Swap by swap: a minibinder for a gp53-like domain-containing protein

The target is a gp53-like domain-containing protein from Pseudomonas aeruginosa, and the binder is a minibinder.

Target sequence: CQSGVWQQLGAGDLAVFGDDGYTKLPSGLIIQWGSKAVSGAAVTTVPLPMCFPIRLFSATASLEIAGYAGNASERYISGSSNCSITFTTYNNIGRVAYMAIGY
Starting binder sequence: SLEKEFFKMASKFAEKLQSKGDLDDSELQEIIQQMMQDFFDLMMEHADEDDMSKAEFNEVMVMFFKFLDEFLEEARAQEEQ

Modelled complex:
Amino acid sequence: CQSGVWQQLGAGDLAVFGDDGYTKLPSGLIIQWGSKAVSGAAVTTVPLPMCFPIRLFSATASLEIAGYAGNASERYISGSSNCSITFTTYNNIGRVAYMAIGY
Amino acid sequence: SLEKEFFKMASKFAEKLQSKGDLDDSELQEIIQQMMQDFFDLMMEHADEDDMSKAEFNEVMVMFFKFLDEFLEEARAQEEQ
């Protein structure tokens, strides 16, 4: 049930463990999430699980919980499109978890 | 607990929405960005706790998604007023 609330997200299955995914909420809001391995100083563009049909409204990112190393700057989204998020990392090694919302 | 702290964060943003009244698109986007950042910070604060389970973490994720949906519906209703 893709139009349902949280059940298709499988709260235990999707956002925490690197499964990329999206859901459409009753209001029409689309939430997307995922993770990407990053290494050192890099600019990494990650495709979203789907393209937002109208626009990406907001996005954020952080280091994945299990490997938090304390390096700063892990929320630097340096660019985005309806179909992708671009991260600029400086000294990070690990995975970046992200979440984007839009419509 | 994580759930208790989530509700404190959610209350903070609900009060901010009530106090701001009419929000233009840019103001709403800034508030949503801050909500998402605060949520990620909260989850990261609890990442090192030994009693954090997969199910507990993901349940709070679902609560956050539902809160986002309700928050945006409320913001749009206030804009119409």

The structures and outcomes below are all computed, and none has been measured in a lab.

Trial 1 makes the swaps Q29V/F40V. Our model suggests that Q29V/F40V hinders recognition of the target, so the incumbent stays. Both positions are on the binder's helix 2. Q29 hydrogen-bonds to the backbone of target F57 and rests against its ring, while F40 covers target T60, A61, S62, A97, Y98 and M99. The variant gets no reliable pose, so its contacts can't be read. Valine can't replace glutamine's hydrogen bond and is much smaller than phenylalanine, which may be the trouble.

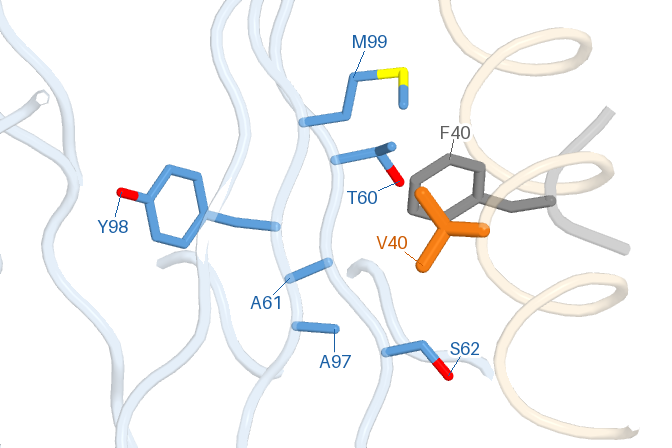
Close-up of F40V, with the old side chain gray, the new one orange, and target residues T60, A61, S62, A97, Y98 and M99 blue. These views use one predicted model apiece and draw its polar contacts as dashes; the text goes by what most predictions agree on, which may be fewer bonds.

Trial 2 makes the swaps Q29F/I32S. Once the Q29F/I32S variant is adopted, the binder is predicted to bind the target more loosely, and neither swap is kept. I32, also on helix 2, sits against target F57 and I101. The model again can't settle how the variant docks. Phenylalanine gives up the glutamine's hydrogen bond, and serine puts a small polar group where a greasy one was; either could contribute.

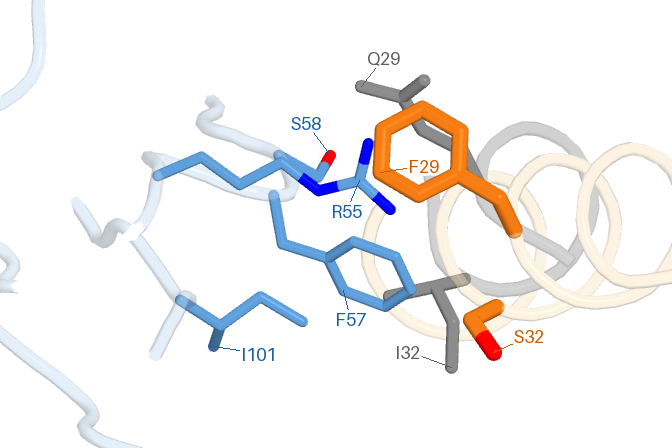
Close-up of Q29F and I32S beside target residues R55, F57, S58 and I101.

Trial 3 makes the swaps M36V/N58Y. The modeled complex suggests that M36V/N58Y, versus the incumbent, loosens binding to the target. M36, mid-helix 2, lies along target S58, A59, T60, M99, A100 and I101, whereas N58 on helix 3 has only fleeting contact with V16 and F17. The variant's pose is too uncertain to interpret. Valine is shorter than methionine and probably covers less of that strip, but the tyrosine may matter too. The incumbent stays.

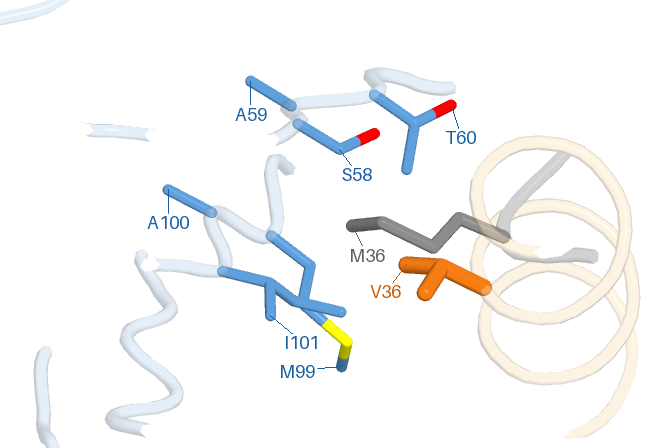
Close-up of M36V beside target residues S58, A59, T60, M99, A100 and I101.

Trial 4 makes a single swap, A47L. A47L vs. the incumbent: weaker, by prediction. A47 is on helix 2 and has no lasting contact with the target, and the leucine variant yields no dependable pose. The contacts therefore don't explain the loss. The alanine is retained.

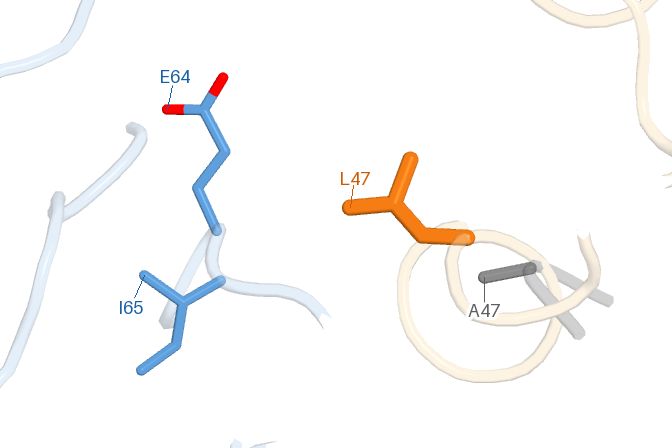
Close-up of A47L beside target residues E64 and I65.

Trial 5 makes a single swap, M44Y. The predicted outcome of M44Y for engagement of the target is an improvement, and a large one. On helix 2, M44 touches target L63 and E64; Y44 instead meets V16, E64 and A69. The whole pose shifts, bringing the binder's Q37 against target T60, A72 and S73, while M36 lets go of T60 and I101. Tyrosine's broad aromatic ring probably suits this mixed patch better than methionine. M44Y is carried forward in the new incumbent.

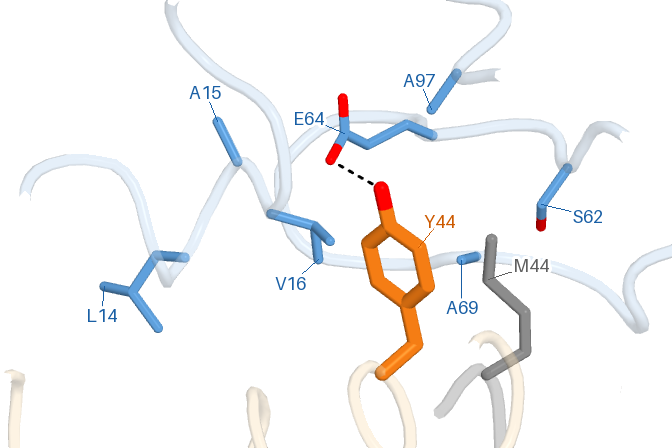
Close-up of M44Y beside target residues L14, A15, V16, S62, E64, A69 and A97.

Trial 6 makes the swaps F40V/R76Y. Our model suggests that F40V/R76Y greatly hinders recognition of the target. In the shifted pose, F40 covers target F17, T60, A61, S62, A72, A97, Y98 and M99; V40 keeps only S62. On helix 3, R76 loses its hydrogen bond and its packing with target Y103, and Y76 finds nothing steady in return. Q37 also leaves T60, A72 and S73. Valine is likely too small for the job at 40, though the arginine's loss may add to the damage. The incumbent stays.

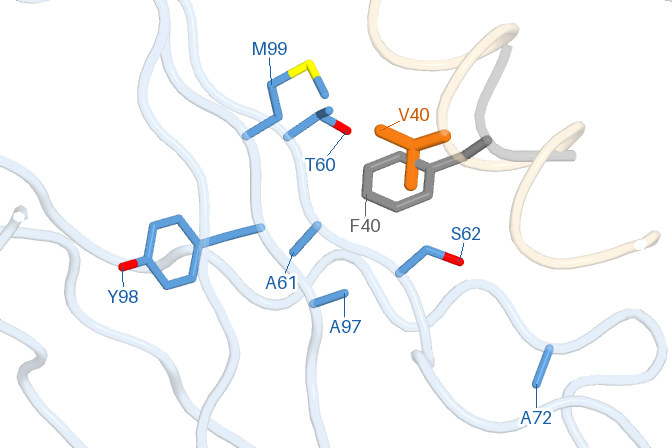
Close-up of F40V beside target residues T60, A61, S62, A72, A97, Y98 and M99.

Trial 7 makes the swaps Q29R/D69S. Once the Q29R/D69S variant is adopted, the binder is predicted to bind the target more loosely. R29 keeps the hydrogen bond to the backbone of target F57, but the binder's own backbone there loses its bond to S58. On helix 3, S69 still hydrogen-bonds to target S27 but no longer touches L25, perhaps because serine is shorter than aspartate. Y44 also leaves V16. The two effects can't be separated, and neither swap is kept.

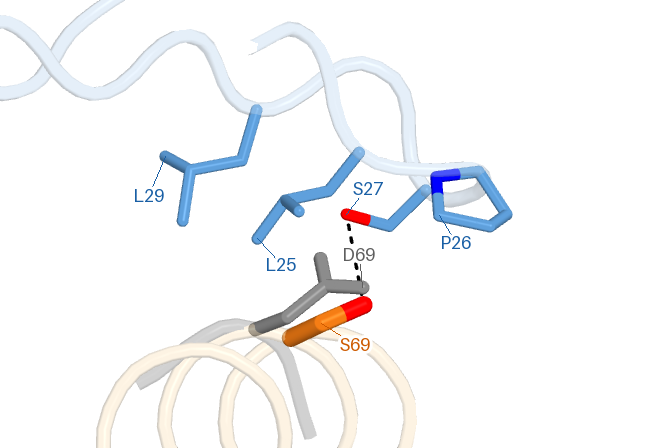
Close-up of D69S beside target residues L25, P26, S27 and L29.

Trial 8 makes the swaps F40W/V62L. The modeled complex suggests that F40W/V62L, versus the incumbent, loosens binding to the target. W40 holds most of the old surface but loses target F17 and A72. On helix 3, L62 keeps W6 and adds L9. Elsewhere, Y44 leaves V16, and Q37 loses both S73 and its hydrogen bond to the backbone of E74. Tryptophan's extra bulk may disturb its neighbors, but leucine's part is unknown. F40 and V62 remain.

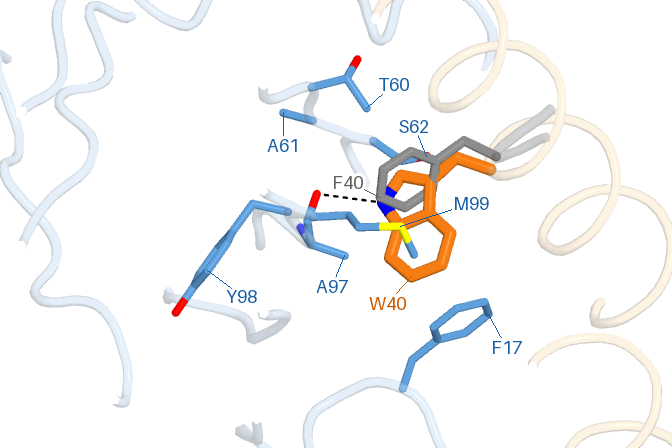
Close-up of F40W beside target residues F17, T60, A61, S62, A97, Y98 and M99.

Trial 9 makes a single swap, F65Y. F65Y vs. the incumbent: far weaker, by prediction. F65 is on helix 3, surrounded by target W6, L9, T23, I31, W33 and M99. Tyrosine adds only a hydroxyl, yet the model no longer finds a trustworthy pose. A polar group in such greasy surroundings is a likely cost. The phenylalanine stays.

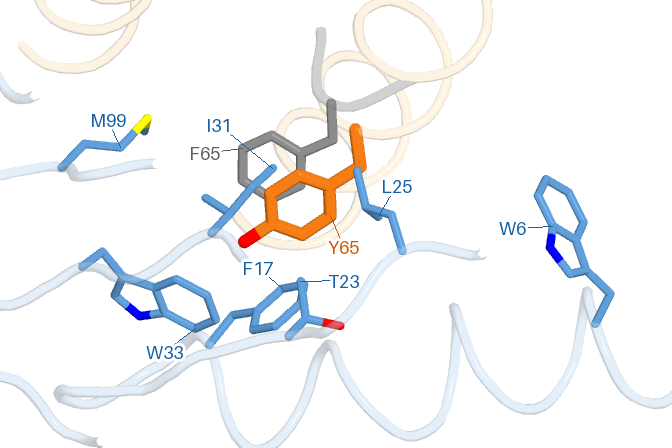
Close-up of F65Y beside target residues W6, F17, T23, L25, I31, W33 and M99.

Trial 10 makes the swaps D48T/D69W. The predicted outcome of D48T/D69W for engagement of the target is a large loss. D48, in a loop, has just a passing contact with target G67, while D69 hydrogen-bonds to S27 and rests on L25. No firm pose emerges for the variant. Tryptophan lacks aspartate's negative charge and is far larger, so it may fit poorly beside S27. Both aspartates stay.

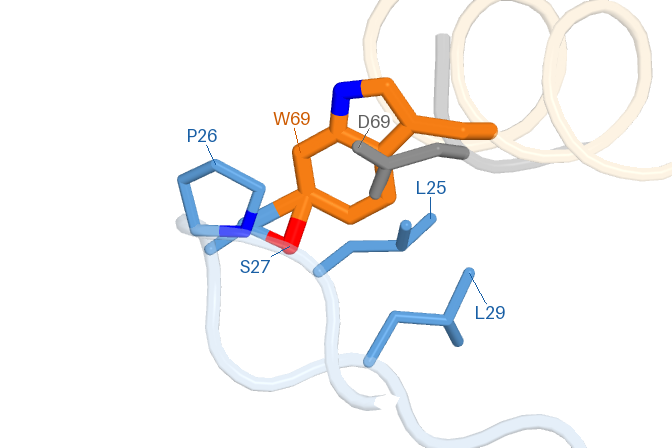
Close-up of D69W beside target residues L25, P26, S27 and L29.

Trial 11 makes the swaps I32E/F65M. Our model suggests that I32E/F65M greatly hinders recognition of the target. I32 now sits against target S58 and I101, and F65 is in its greasy, aromatic pocket. The docking is left unresolved. Glutamate brings a charge up to a hydrophobic neighbor, and methionine gives up an aromatic ring; the trial can't say which matters more. Neither is carried forward.

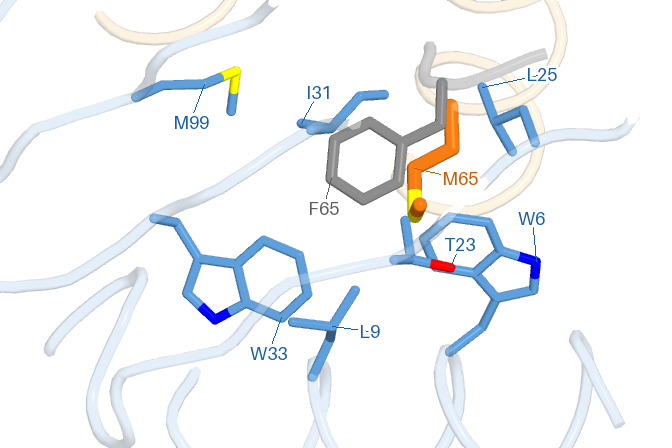
F65M, laid onto the earlier design's pose, beside target residues W6, L9, T23, L25, I31, W33 and M99.

Trial 12 makes the swaps F40V/F65W. Once the F40V/F65W variant is adopted, the binder is predicted to bind the target much more loosely. Both phenylalanines have broad contacts in the incumbent, and the variant has no pose worth reading. One swap shrinks a side chain and the other enlarges one, so both fits may suffer. The incumbent is unchanged.

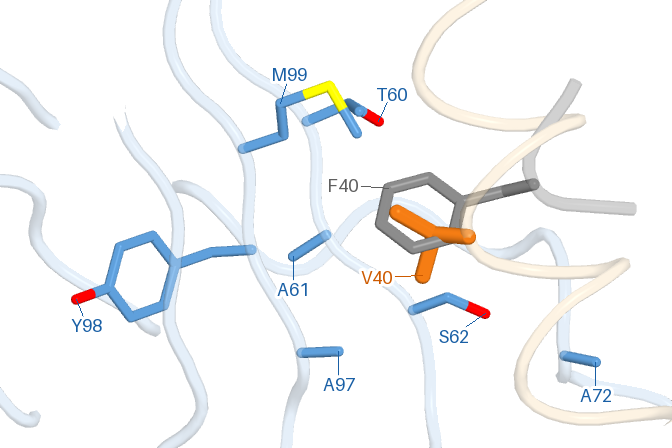
Close-up of F40V beside target residues T60, A61, S62, A72, A97, Y98 and M99.

Trial 13 makes the swaps F40M/D69E. The modeled complex suggests that F40M/D69E, versus the incumbent, tightens binding to the target. M40 keeps target F17, T60, A61, S62, A97 and Y98, though it gives up A72 and M99. E69 still reaches L25 and hydrogen-bonds to S27, now to its backbone as well. Glutamate keeps the negative charge on a longer side chain, which may help it hold S27. The gain belongs to the pair, since neither swap is tested alone. Both join M44Y in the new incumbent.

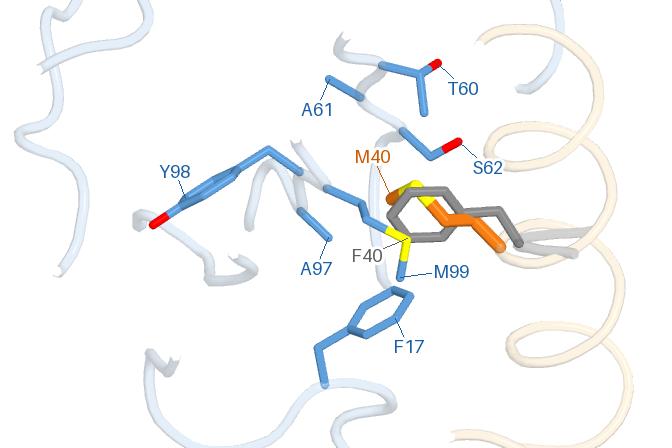
Close-up of F40M beside target residues F17, T60, A61, S62, A97, Y98 and M99.

Trial 14 makes a single swap, M61I. M61I vs. the incumbent: about equivalent, by prediction. On helix 3, M61 touches target F17, while I61 touches L14 instead. Y44 loses S62 and the binder's K54 loses L9. One greasy side chain replaces another, which may be why little changes. With no clear gain, the methionine stays.

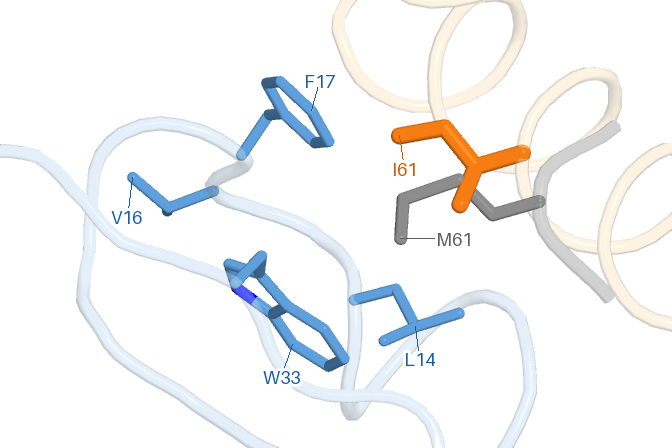
Close-up of M61I beside target residues L14, V16, F17 and W33.

Trial 15 makes the swaps N58V/E69F. The predicted outcome of N58V/E69F for engagement of the target is a large loss. Both are on helix 3: N58 rests on target W6, and E69 hydrogen-bonds to S27 while touching L25. The variant's pose can't be trusted. Phenylalanine has no charge or hydrogen-bonding group to offer S27, a probable cost, though N58V may also contribute. N58 and E69 are kept.

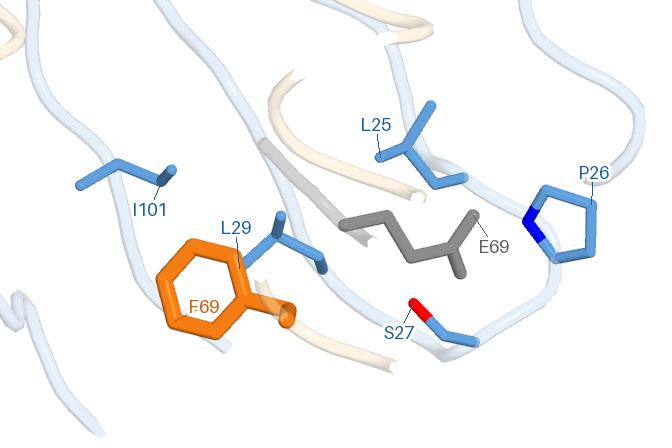
Close-up of E69F beside target residues L25, P26, S27, L29 and I101.

Trial 16 makes the swaps D41N/L72V. Our model suggests that D41N/L72V enhances recognition of the target. On helix 2, D41 only grazes target S62, whereas N41 hydrogen-bonds to the backbone of A72. On helix 3, V72 keeps L72's contact with L29. Q37 regains S73 and the backbone of E74, and M43 reaches F17, at the price of a few contacts around S58 and L9. The neutral asparagine may suit this spot better than a charge, but the pair shares the credit. Both swaps enter the new incumbent.

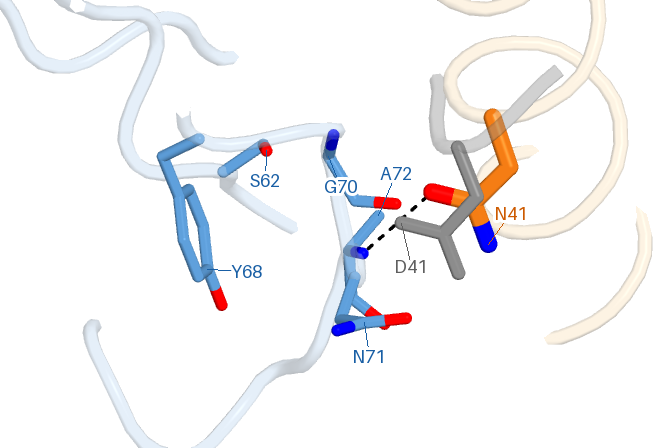
Close-up of D41N beside target residues S62, Y68, G70, N71 and A72.

Trial 17 makes the swaps Q29I/M40Y. Once the Q29I/M40Y variant is adopted, the binder is predicted to bind the target much more loosely. Q29 hydrogen-bonds to the backbone of target F57, and M40 lies against F17, A97 and Y98. The variant has no settled pose. Isoleucine can't make the glutamine's hydrogen bond, a plausible part of the loss, but tyrosine's share is unclear. Neither is kept.

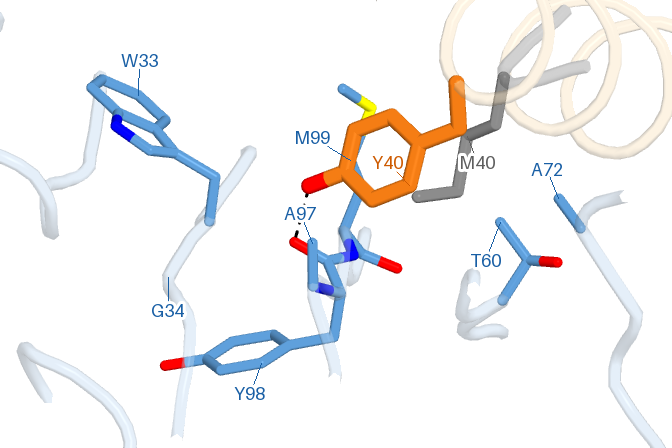
Close-up of M40Y beside target residues W33, G34, T60, A72, A97, Y98 and M99.

Trial 18 makes the swaps F57Y/E69R. The modeled complex suggests that F57Y/E69R, versus the incumbent, greatly loosens binding to the target. The binder's own F57, on helix 3, has no steady target contact before or after. R69 keeps L25 but loses S27 and its hydrogen bonds, and M40 leaves F17. Reversing the charge at 69 is a likely factor, though F57Y can't be ruled out. The incumbent stays.

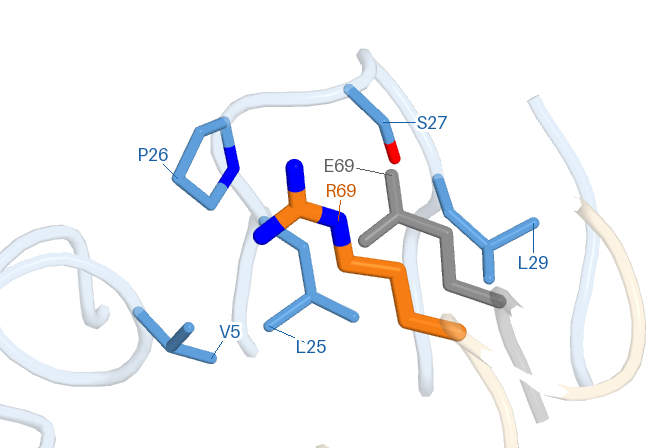
Close-up of E69R beside target residues V5, L25, P26, S27 and L29.

Trial 19 makes a single swap, L28I. L28I vs. the incumbent: weaker, by prediction. On helix 2, both leucine and isoleucine rest on target F57. The other change is small: Q37 trades its hydrogen bond to the backbone of target E74 for one to that residue's side chain. The contacts don't really explain the loss. The leucine stays.

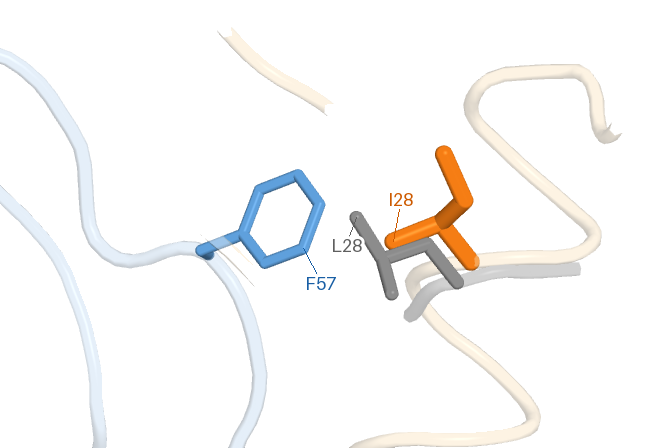
Close-up of L28I beside target residue F57.

The overall best is the trial 16 design, which carries F40M/D41N/M44Y/D69E/L72V and is predicted to bind far better than the start.

Final binder sequence: SLEKEFFKMASKFAEKLQSKGDLDDSELQEIIQQMMQDFMNLMYEHADEDDMSKAEFNEVMVMFFKFLEEFVEEARAQEEQ

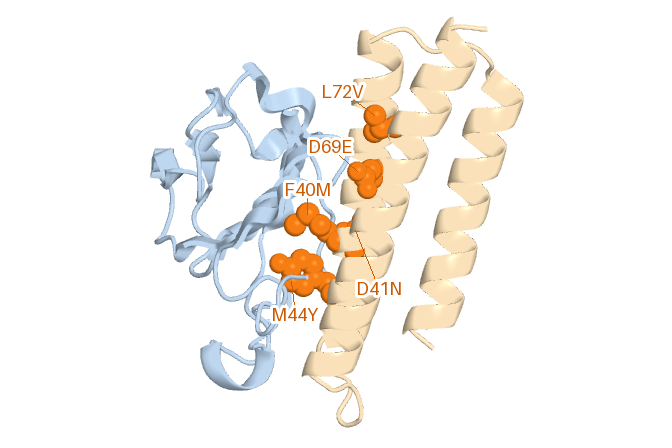
The whole final complex, with the target pale blue, the binder pale orange, and side chains that differ from the start as orange spheres.

What does this target want from a binder? The predictions favor two helices sharing the work. On helix 2, position 44 gives the clearest lesson: tyrosine beats methionine there on its own, beside target V16 and E64. Position 40 favors a sizable, greasy side chain. Phenylalanine serves well and methionine is in the best design, while every variant with valine, tryptophan or tyrosine loses, always alongside another swap. M36 covers a long strip from S58 to I101, and its one replacement, valine, also loses in company.

Glutamine looks best at 29, where it hydrogen-bonds to the backbone of target F57. Valine, phenylalanine, arginine and isoleucine all fall short, though never tested alone. Leucine is favored at 28, and a polar or charged residue at 32 looks risky. Asparagine at 41 is promising for its bond to the backbone of A72, but it arrived together with L72V.

On helix 3, phenylalanine at 65 is the choice to protect. Tyrosine fails there alone, and methionine and tryptophan fail in pairs. Position 69 favors a negative charge beside target S27: glutamate is in the best design, aspartate serves before it, and serine, tryptophan, phenylalanine and arginine all lose in pairs. Position 61 is more forgiving, and 72 seems to need only a greasy side chain against L29.

The things to avoid are polar additions in the pocket around I31 and W33, undersized side chains at 40, and loss of the negative charge at 69. Contacts are not the whole story, either: A47L and L28I are both predicted to weaken binding for reasons the modeled interface doesn't show.